# Replacements in a Nanobody Against Ribosomal Protein L25

The target is 50S ribosomal protein L25 from Alphaproteobacteria, possibly one domain of it: MSEITFNANLREKAGKGAARACRREGRIPAVIYGGKKNAVNISLHPVELEKALDLRDFYKSVITISLNGKSEKVVCKDVQFDPVSDMPIHVDFMRN

The starting nanobody, the first lead, numbered sequentially along its chain: EVQLVESGGGLVQAGGSLRLSCVASGIGAFLYWAAWYRQPPGNERDWVATIFGGEKFYADSVKGRFTVSRDNAKNTLYLQMNSLEPEDTATYYCWDIRNYIWGQGTLVTVSS

In silico complex, binder last:
Amino acid sequence: MSEITFNANLREKAGKGAARACRREGRIPAVIYGGKKNAVNISLHPVELEKALDLRDFYKSVITISLNGKSEKVVCKDVQFDPVSDMPIHVDFMRN
Amino acid sequence: EVQLVESGGGLVQAGGSLRLSCVASGIGAFLYWAAWYRQPPGNERDWVATIFGGEKFYADSVKGRFTVSRDNAKNTLYLQMNSLEPEDTATYYCWDIRNYIWGQGTLVTVSS
Repeated sequence: MSEITFNANLREKAGKGAARACRREGRIPAVIYGGKKNAVNISLHPVELEKALDLRDFYKSVITISLNGKSEKVVCKDVQFDPVSDMPIHVDFMRN
Repeated sequence: EVQLVESGGGLVQAGGSLRLSCVASGIGAFLYWAAWYRQPPGNERDWVATIFGGEKFYADSVKGRFTVSRDNAKNTLYLQMNSLEPEDTATYYCWDIRNYIWGQGTLVTVSS
């Protein structure tokens, strides 16, 4: 089981405008949900995410999300890919 | 490894135009998600423009004067700069966001 950590930033808003802002800033939008807590909108660094996706067991790994000096343990539930470039464009995480 | 080489900078009079090029080479080089930044002398790098596929984003200070574009066949990102002002004087850098790779920059000097 690989150790995976993402350095994330908090996003205040969701929706189409928020996703566009992430693309402008060079970040990938993601969400953390579950664990009987409110969903949290975050953004990820593309290079970190793509490196992790090369790992054989990525979808089974417990991932650490570092956000504002705090950490959350999550599992990746879905990744949306851009059909032209095959790069990831959105990620769903569930709290572990 | 991916390398980015900017070119097209130089000395131009105010009101003039320049087109900068950023050529990407190496496996995985594909400027689909890329940006132009500029660093005025003695200052920090400032964002100029971003391209994501067909989407284009501009800093307010350059909207209407600068256009970012990409030629996929040449693996080249362009910045067309029109109506140049002395305040546009800077070293311009290309950034491949997906691969987190920066070019070495090309100097643009706009004289009055």

Every structure and every binding effect described here was computed, not measured, and any of them could be mistaken.

## R98Y

R98Y, compared with the current lead, was predicted to reduce affinity for the target by a large margin. R98 sits in CDR3. In the lead's model it formed a salt bridge with the target's E50, hydrogen-bonded to the backbone of the target's S85, and lay against E50 and M87. The model gave no reliable placement for Y98, so its contacts are unknown. Tyrosine is uncharged and cannot form a salt bridge with E50, which probably accounts for at least part of the loss. The lead kept R98.

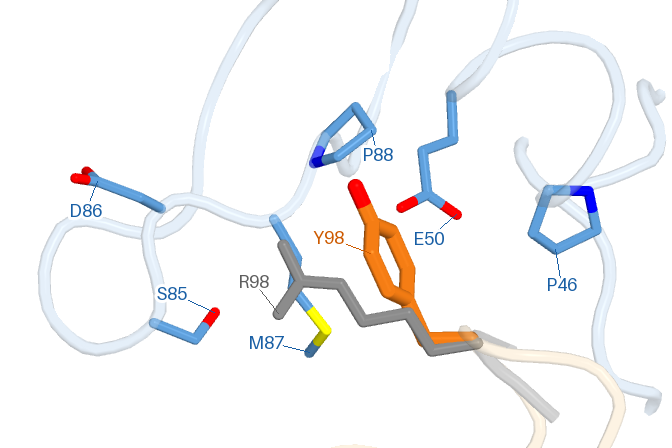
R98Y in close-up, with the old side chain in gray, the new one in orange and target residues, including E50, S85 and M87, in blue. In every panel, a dashed line is a polar contact in that particular model; the discussion ignores those that don't recur across predictions.

## F57K with R98F

With F57K and R98F made together, the binder was predicted to fall far behind the current lead. F57, in CDR2, had rested against the target's R20 and R24, while R98 held E50 and the S85 backbone. Neither new side chain could be placed with confidence. Two liabilities are plausible: K57 brought positive charge toward two arginines, and F98 gave up the charge that had paired with E50. The pair was tested only as a unit, so the loss cannot be divided between them. The lead was unchanged.

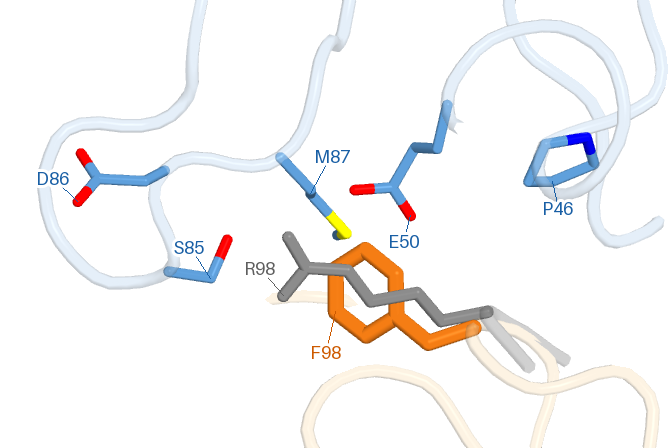
R98F laid onto the earlier design's pose, near E50, S85 and M87 of the target.

## W33D with F52W

If W33D and F52W were made together, binding to the target was likely to be much poorer. W33, in CDR1, had the broadest set of contacts in the lead: it hydrogen-bonded to the backbone of the target's R23 and touched R23, G26, R27, I28, P46 and M87. F52, in CDR2, touched R23 and M87. The model was unsure where either D33 or W52 would go. Aspartate is much smaller than tryptophan and has no aromatic ring, so it probably could not cover the same surface. What F52W contributed remains open. Both original residues stayed.

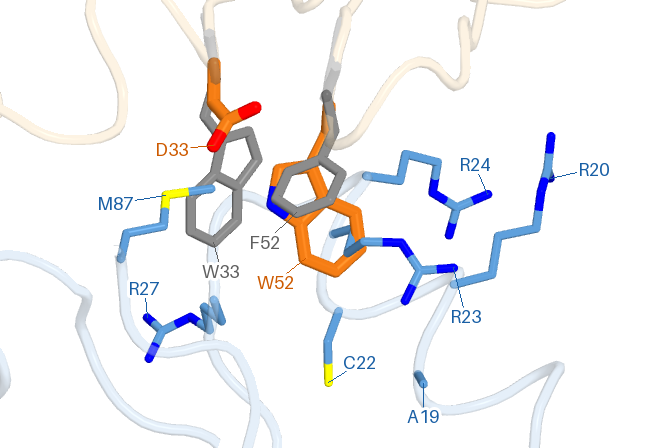
W33D and F52W laid onto the earlier design's pose, near R23, R24, R27 and M87 of the target.

## N99R

Our calculations indicated that N99R was neutral toward complex formation with the target. N99 lies in CDR3, between two residues that do touch the target, yet it made no lasting contact itself. R99 made none either. A side chain that stays clear of the target would be expected to matter little, even when it gains a positive charge. The mutant offered no advantage, and N99 was retained.

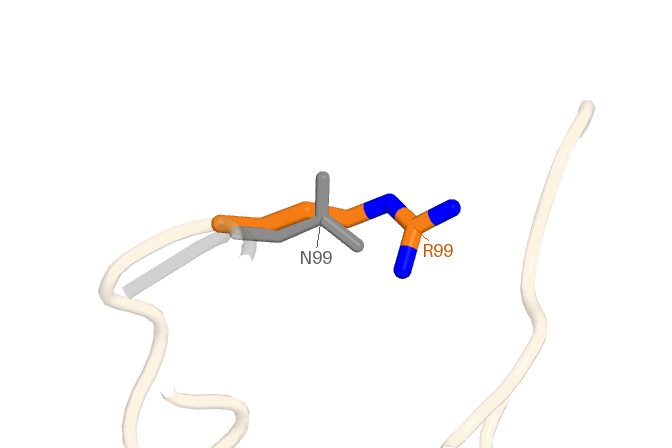
N99R in close-up, with no target residue near enough to be drawn.

## R98K

With R98K, predicted binding to the target deteriorated versus the current lead, by a clear but not extreme amount. Lysine preserves the positive charge of R98, but K98 kept only the contact with the target's M87. The salt bridge to E50 and the hydrogen bond to the S85 backbone were both missing from the model. The binder's Y32 and F52 also lost their contacts with M87. Positive charge alone, it seems, was not enough here; arginine's larger, more versatile hydrogen-bonding group probably suited the site better. R98 stayed in the lead.

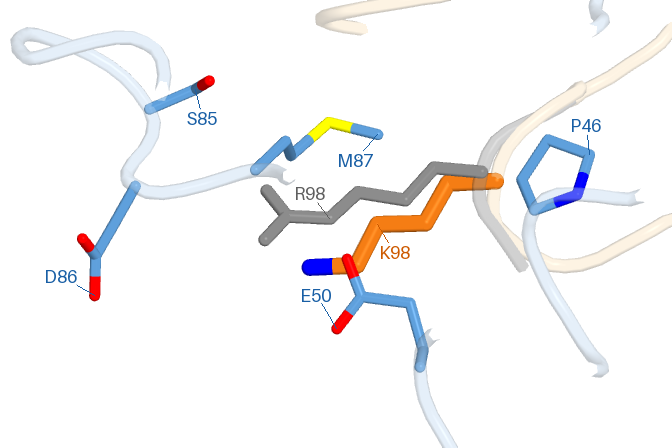
R98K in close-up, near E50, S85 and M87 of the target.

## Y32E

In the Y32E mutant, the binder's hold on the target was predicted to be far weaker. Y32, in CDR1, had hydrogen-bonded to the target's D82 and lain against V84, S85 and M87. E32 had no dependable position in the model. The likely problem is charge: glutamate is negative, as is D82, so an attractive contact was exchanged for a probable repulsion, and the aromatic ring was lost as well. The lead kept Y32.

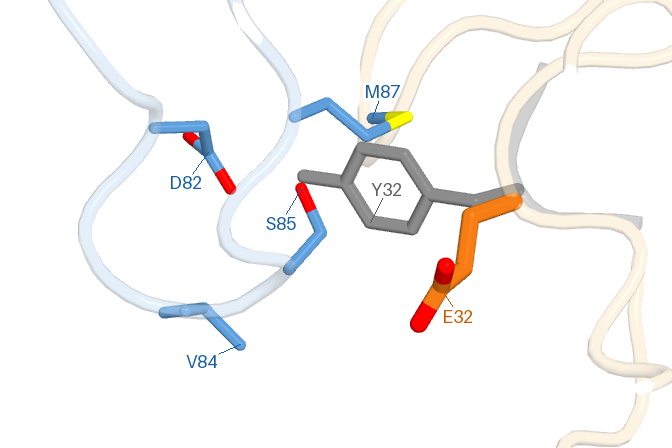
Y32E in close-up, near D82, V84, S85 and M87 of the target.

## Y100D

Y100D, compared with the current lead, was predicted to enhance affinity for the target. Y100, in CDR3, had touched only V47, in a helix of the target. D100 touched V47 too, so the listed contacts do not explain the gain. The replacement exchanged a bulky aromatic residue for a small, negatively charged one, but which of those differences helped cannot be told from this mutant. D100 was carried forward, and this mutant became the current lead.

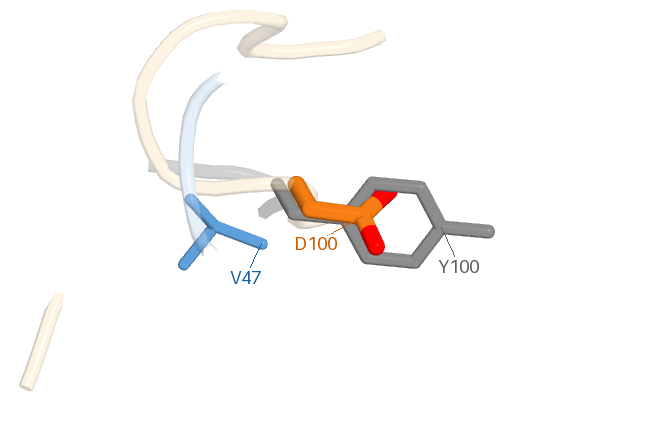
Y100D in close-up, near V47 of the target.

## F57I with R98I

With F57I and R98I made together, the binder was predicted to regress a long way from the current lead. F57 had covered the target's R20 and R24; R98 had paired with E50 and reached the S85 backbone. Neither isoleucine was placed with confidence. I98 cannot replace a salt bridge or a side-chain hydrogen bond, which probably hurt, while I57 removed an aromatic ring. Their separate costs are unknown. The lead remained as it was.

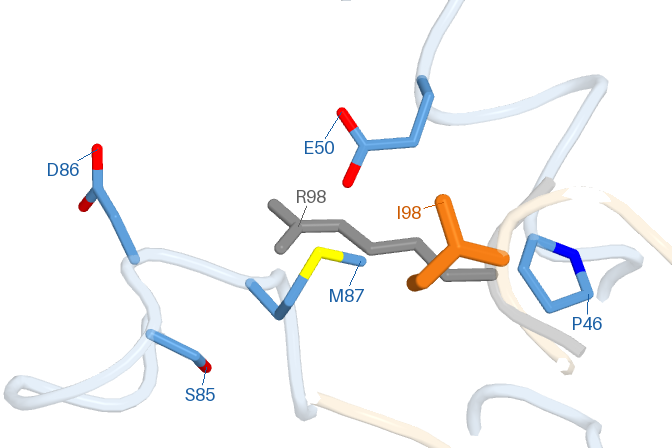
R98I in close-up, near E50, S85 and M87 of the target.

## F52V with D100Y

If F52V and D100Y were made together, binding to the target was likely to be much poorer. F52 had rested against the target's R23 and M87, and D100 against V47. Neither new residue had a trustworthy position. D100Y restored the earlier tyrosine, already predicted to be the lesser choice, so F52V cannot be charged with the whole loss. Valine is smaller than phenylalanine and probably covered less of R23 and M87. The lead kept F52 and D100.

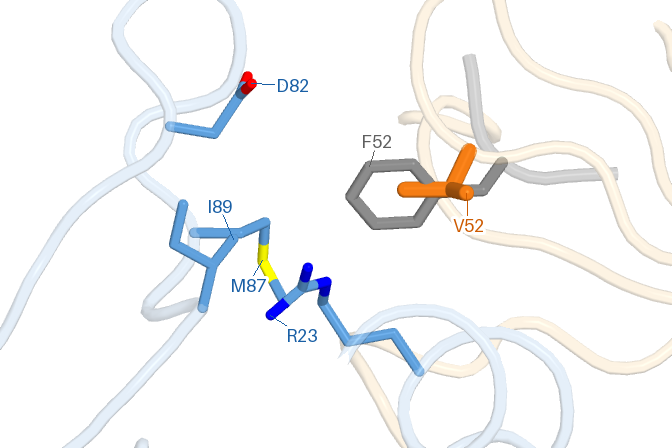
F52V in close-up, near R23 and M87 of the target.

## D100F

Our calculations indicated that D100F strongly disfavored complex formation with the target. D100 had touched V47, and the model could not settle on a position for F100. A greasy ring beside a valine might look like a sensible match, yet the prediction ran the other way. Together with Y100D, this suggests that the position favors a small, charged residue over a large aromatic one, though the contacts do not show why. D100 stayed.

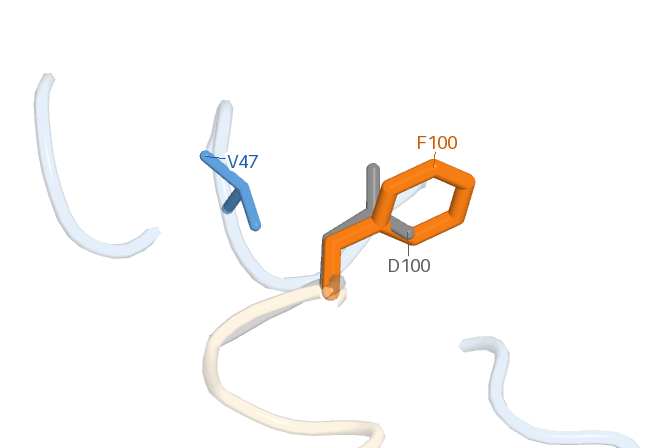
D100F in close-up, near V47 of the target.

## F52L

With F52L, predicted binding to the target deteriorated sharply versus the current lead. L52 still touched R23 and M87, the same two target residues as F52. Elsewhere, the binder's E55 lost its salt bridge with R23. Leucine is hydrophobic but not aromatic, so the ring of F52 may matter beyond the contacts it makes; the lost salt bridge may also have contributed. F52 was retained.

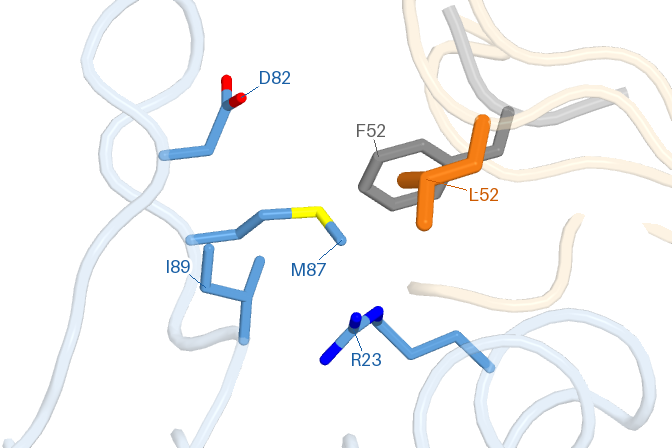
F52L in close-up, near R23 and M87 of the target.

## Y32H with F57Y

In the mutant carrying Y32H and F57Y, the binder's hold on the target was predicted to be far weaker. Y32 had bonded to D82 and touched V84, S85 and M87, while F57 had covered R20 and R24. Neither H32 nor Y57 was confidently placed. Both replacements kept an aromatic ring, so losing aromaticity cannot be the explanation. Nor can either one be singled out, and the contacts leave the result unexplained. The lead did not change.

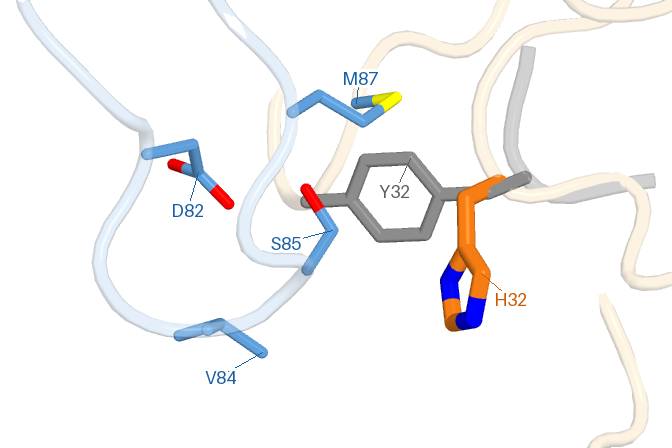
Y32H in close-up, near D82, V84, S85 and M87 of the target.

## F57V

F57V, compared with the current lead, was predicted to reduce affinity for the target, though not drastically. F57 had lain against R20 and R24; V57 made no steady contact with the target. Two other binder residues gained contacts, E55 with R20 and W95 with G26, but these did not make up the difference. Valine is smaller and has no ring, so it probably left the arginines less well covered. F57 stayed.

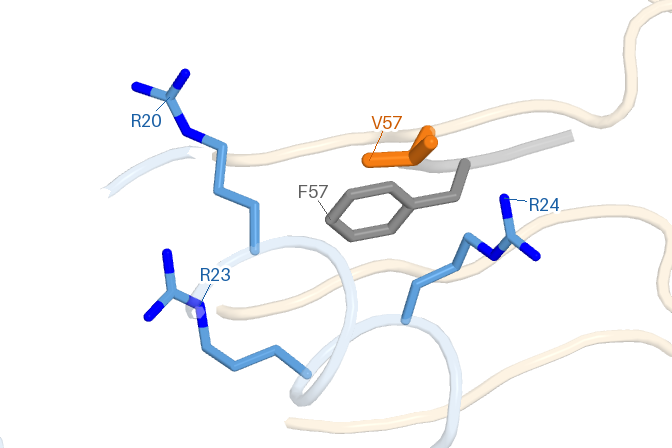
F57V in close-up, near R20, R23 and R24 of the target.

## F57P

With F57P, the binder was predicted to regress far from the current lead. The residue being replaced had covered R20 and R24, and P57 could not be placed reliably. Proline is compact, non-aromatic and restricts the backbone, so it was probably a poor substitute for a broad, flat ring. The lead kept F57.

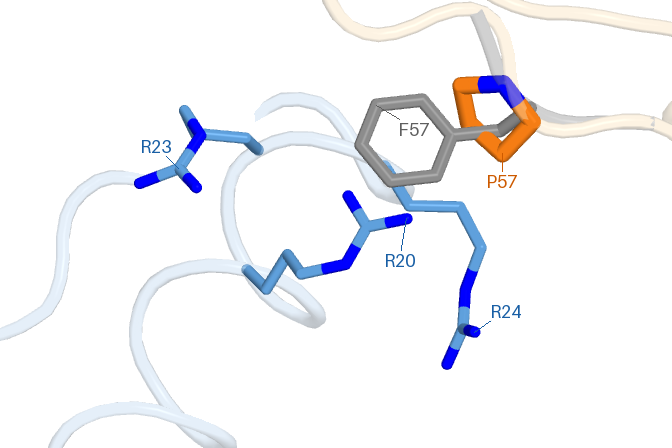
F57P laid onto the earlier design's pose, near R20, R23 and R24 of the target.

## I97P

If I97P were made, binding to the target was likely to be comparable. I97, in CDR3, had touched the target's G26, and P97 did the same. Around it, W95 gained a contact with G26, while Y32 lost M87 and W33 lost I28. Both residues are nonpolar, which probably let proline stand in at this small contact. With no predicted gain, I97 was retained.

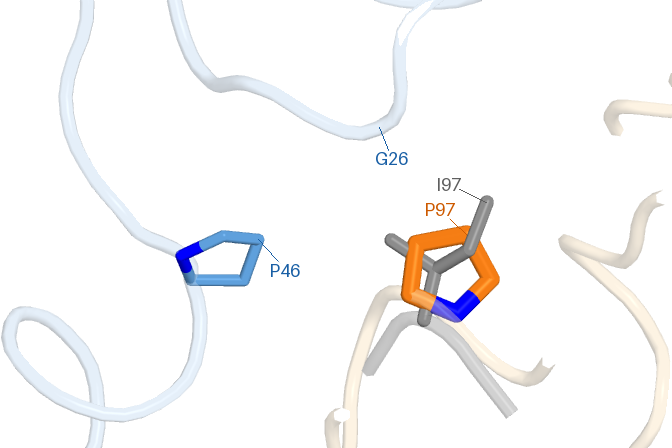
I97P in close-up, near G26 and P46 of the target.

## Y32N

Our calculations indicated that Y32N disfavored complex formation with the target, by a clear margin. N32 kept only the contact with M87, losing the hydrogen bond to D82 and the contacts with V84 and S85. Elsewhere, E55 lost its salt bridge with R23, and R98 lost its contact with the S85 backbone, though not its salt bridge to E50. F52 gained I89. Asparagine is polar but much smaller than tyrosine, and probably could not span the same patch. Y32 stayed.

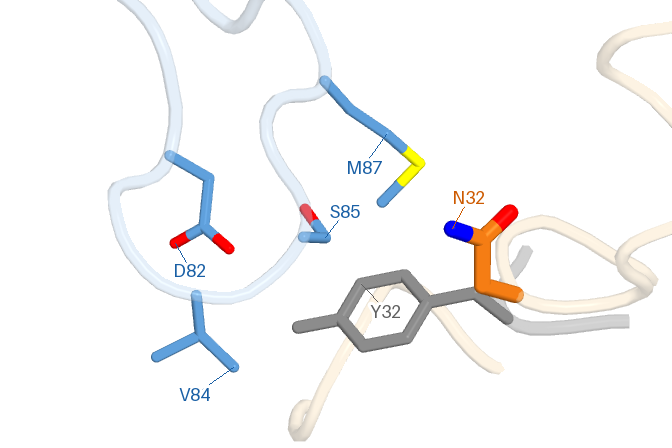
Y32N in close-up, near D82, V84, S85 and M87 of the target.

## F57L

With F57L, predicted binding to the target deteriorated greatly versus the current lead. F57 had covered R20 and R24, and the model found no dependable position for L57. Leucine is closer in size to phenylalanine than valine is, yet it fared worse, so size alone does not explain this position. The missing aromatic ring is a plausible factor. F57 was kept.

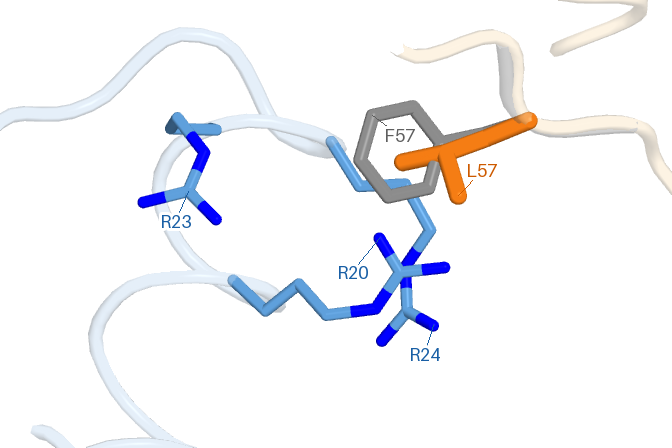
F57L laid onto the earlier design's pose, near R20, R23 and R24 of the target.

## R98Q

In the R98Q mutant, the binder's hold on the target was predicted to be weaker. Q98 still touched E50 and M87, and it hydrogen-bonded to E50. The salt bridge was gone, however, as was the hydrogen bond to the S85 backbone. Glutamine is polar but uncharged, so it probably held E50 less firmly than arginine did. R98 remained in the lead.

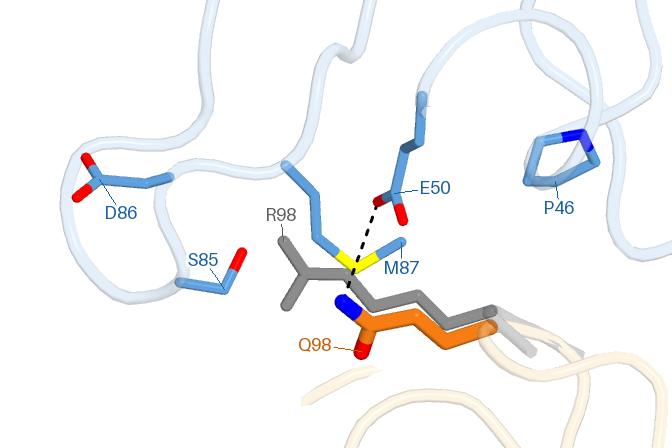
R98Q in close-up, near E50, S85 and M87 of the target.

## F30N with F57W

F30N and F57W together, compared with the current lead, were predicted to enhance affinity for the target. F30, in CDR1, had made no steady contact, and neither did N30. At position 57, tryptophan kept the contacts with R20 and R24 and added R23, while Y32 lost its contact with M87. Tryptophan's larger aromatic surface probably suited this arginine cluster, but the two replacements were never separated, so the gain belongs to the pair. Both were carried forward.

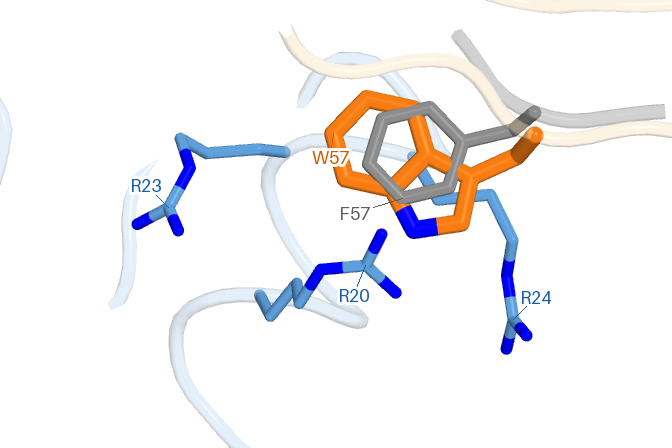
F57W in close-up, near R20, R23 and R24 of the target.

## The final design

The last lead was also the best design overall. It differs from the starting nanobody by F30N, F57W and Y100D, and was predicted to bind far better than it, with moderate confidence in the modelled interface: EVQLVESGGGLVQAGGSLRLSCVASGIGANLYWAAWYRQPPGNERDWVATIFGGEKWYADSVKGRFTVSRDNAKNTLYLQMNSLEPEDTATYYCWDIRNDIWGQGTLVTVSS

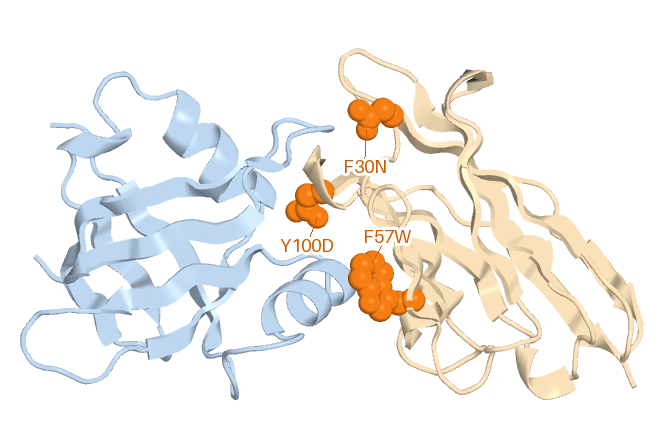
The whole final complex, with the target in pale blue, the binder in pale orange and the side chains that differ from the start as orange spheres.

## What this target wants from a binder

The predictions favor a binder that meets two features of L25: an arginine-rich helix, and a neighboring surface that includes the acidic residues E50 and D82.

Against E50, they favor arginine at position 98. Lysine and glutamine were each predicted to be worse, and tyrosine much worse. Phenylalanine and isoleucine also failed there, though each was tested alongside a change at 57. The site appears to want positive charge and hydrogen bonding together.

Against D82 and its neighbors, tyrosine at position 32 is favored. Asparagine covered too little, and glutamate brought a like charge. Histidine remains unresolved because it was tested only with F57Y.

Over R20, R23 and R24, the predictions favor a broad aromatic residue at position 57. Valine, leucine and proline all lost ground. Tryptophan appeared in the best design, but with F30N beside it, and tyrosine's failure came with Y32H. At position 52, phenylalanine is favored over leucine; the cases against valine and tryptophan are less certain because other changes accompanied them.

W33 has the widest modelled reach, but its only replacement was tested together with F52W, so preserving it is a cautious choice. W47, T50 and E55 also touch the arginine-rich helix and were never varied.

Near V47, aspartate at position 100 is favored over tyrosine or phenylalanine, for reasons the contacts do not reveal. Positions 97 and 99 tolerated the single replacement tried at each, which makes them reasonable places to vary. The main things to avoid are negative charge facing D82, loss of arginine opposite E50, and small or non-aromatic side chains over the arginines.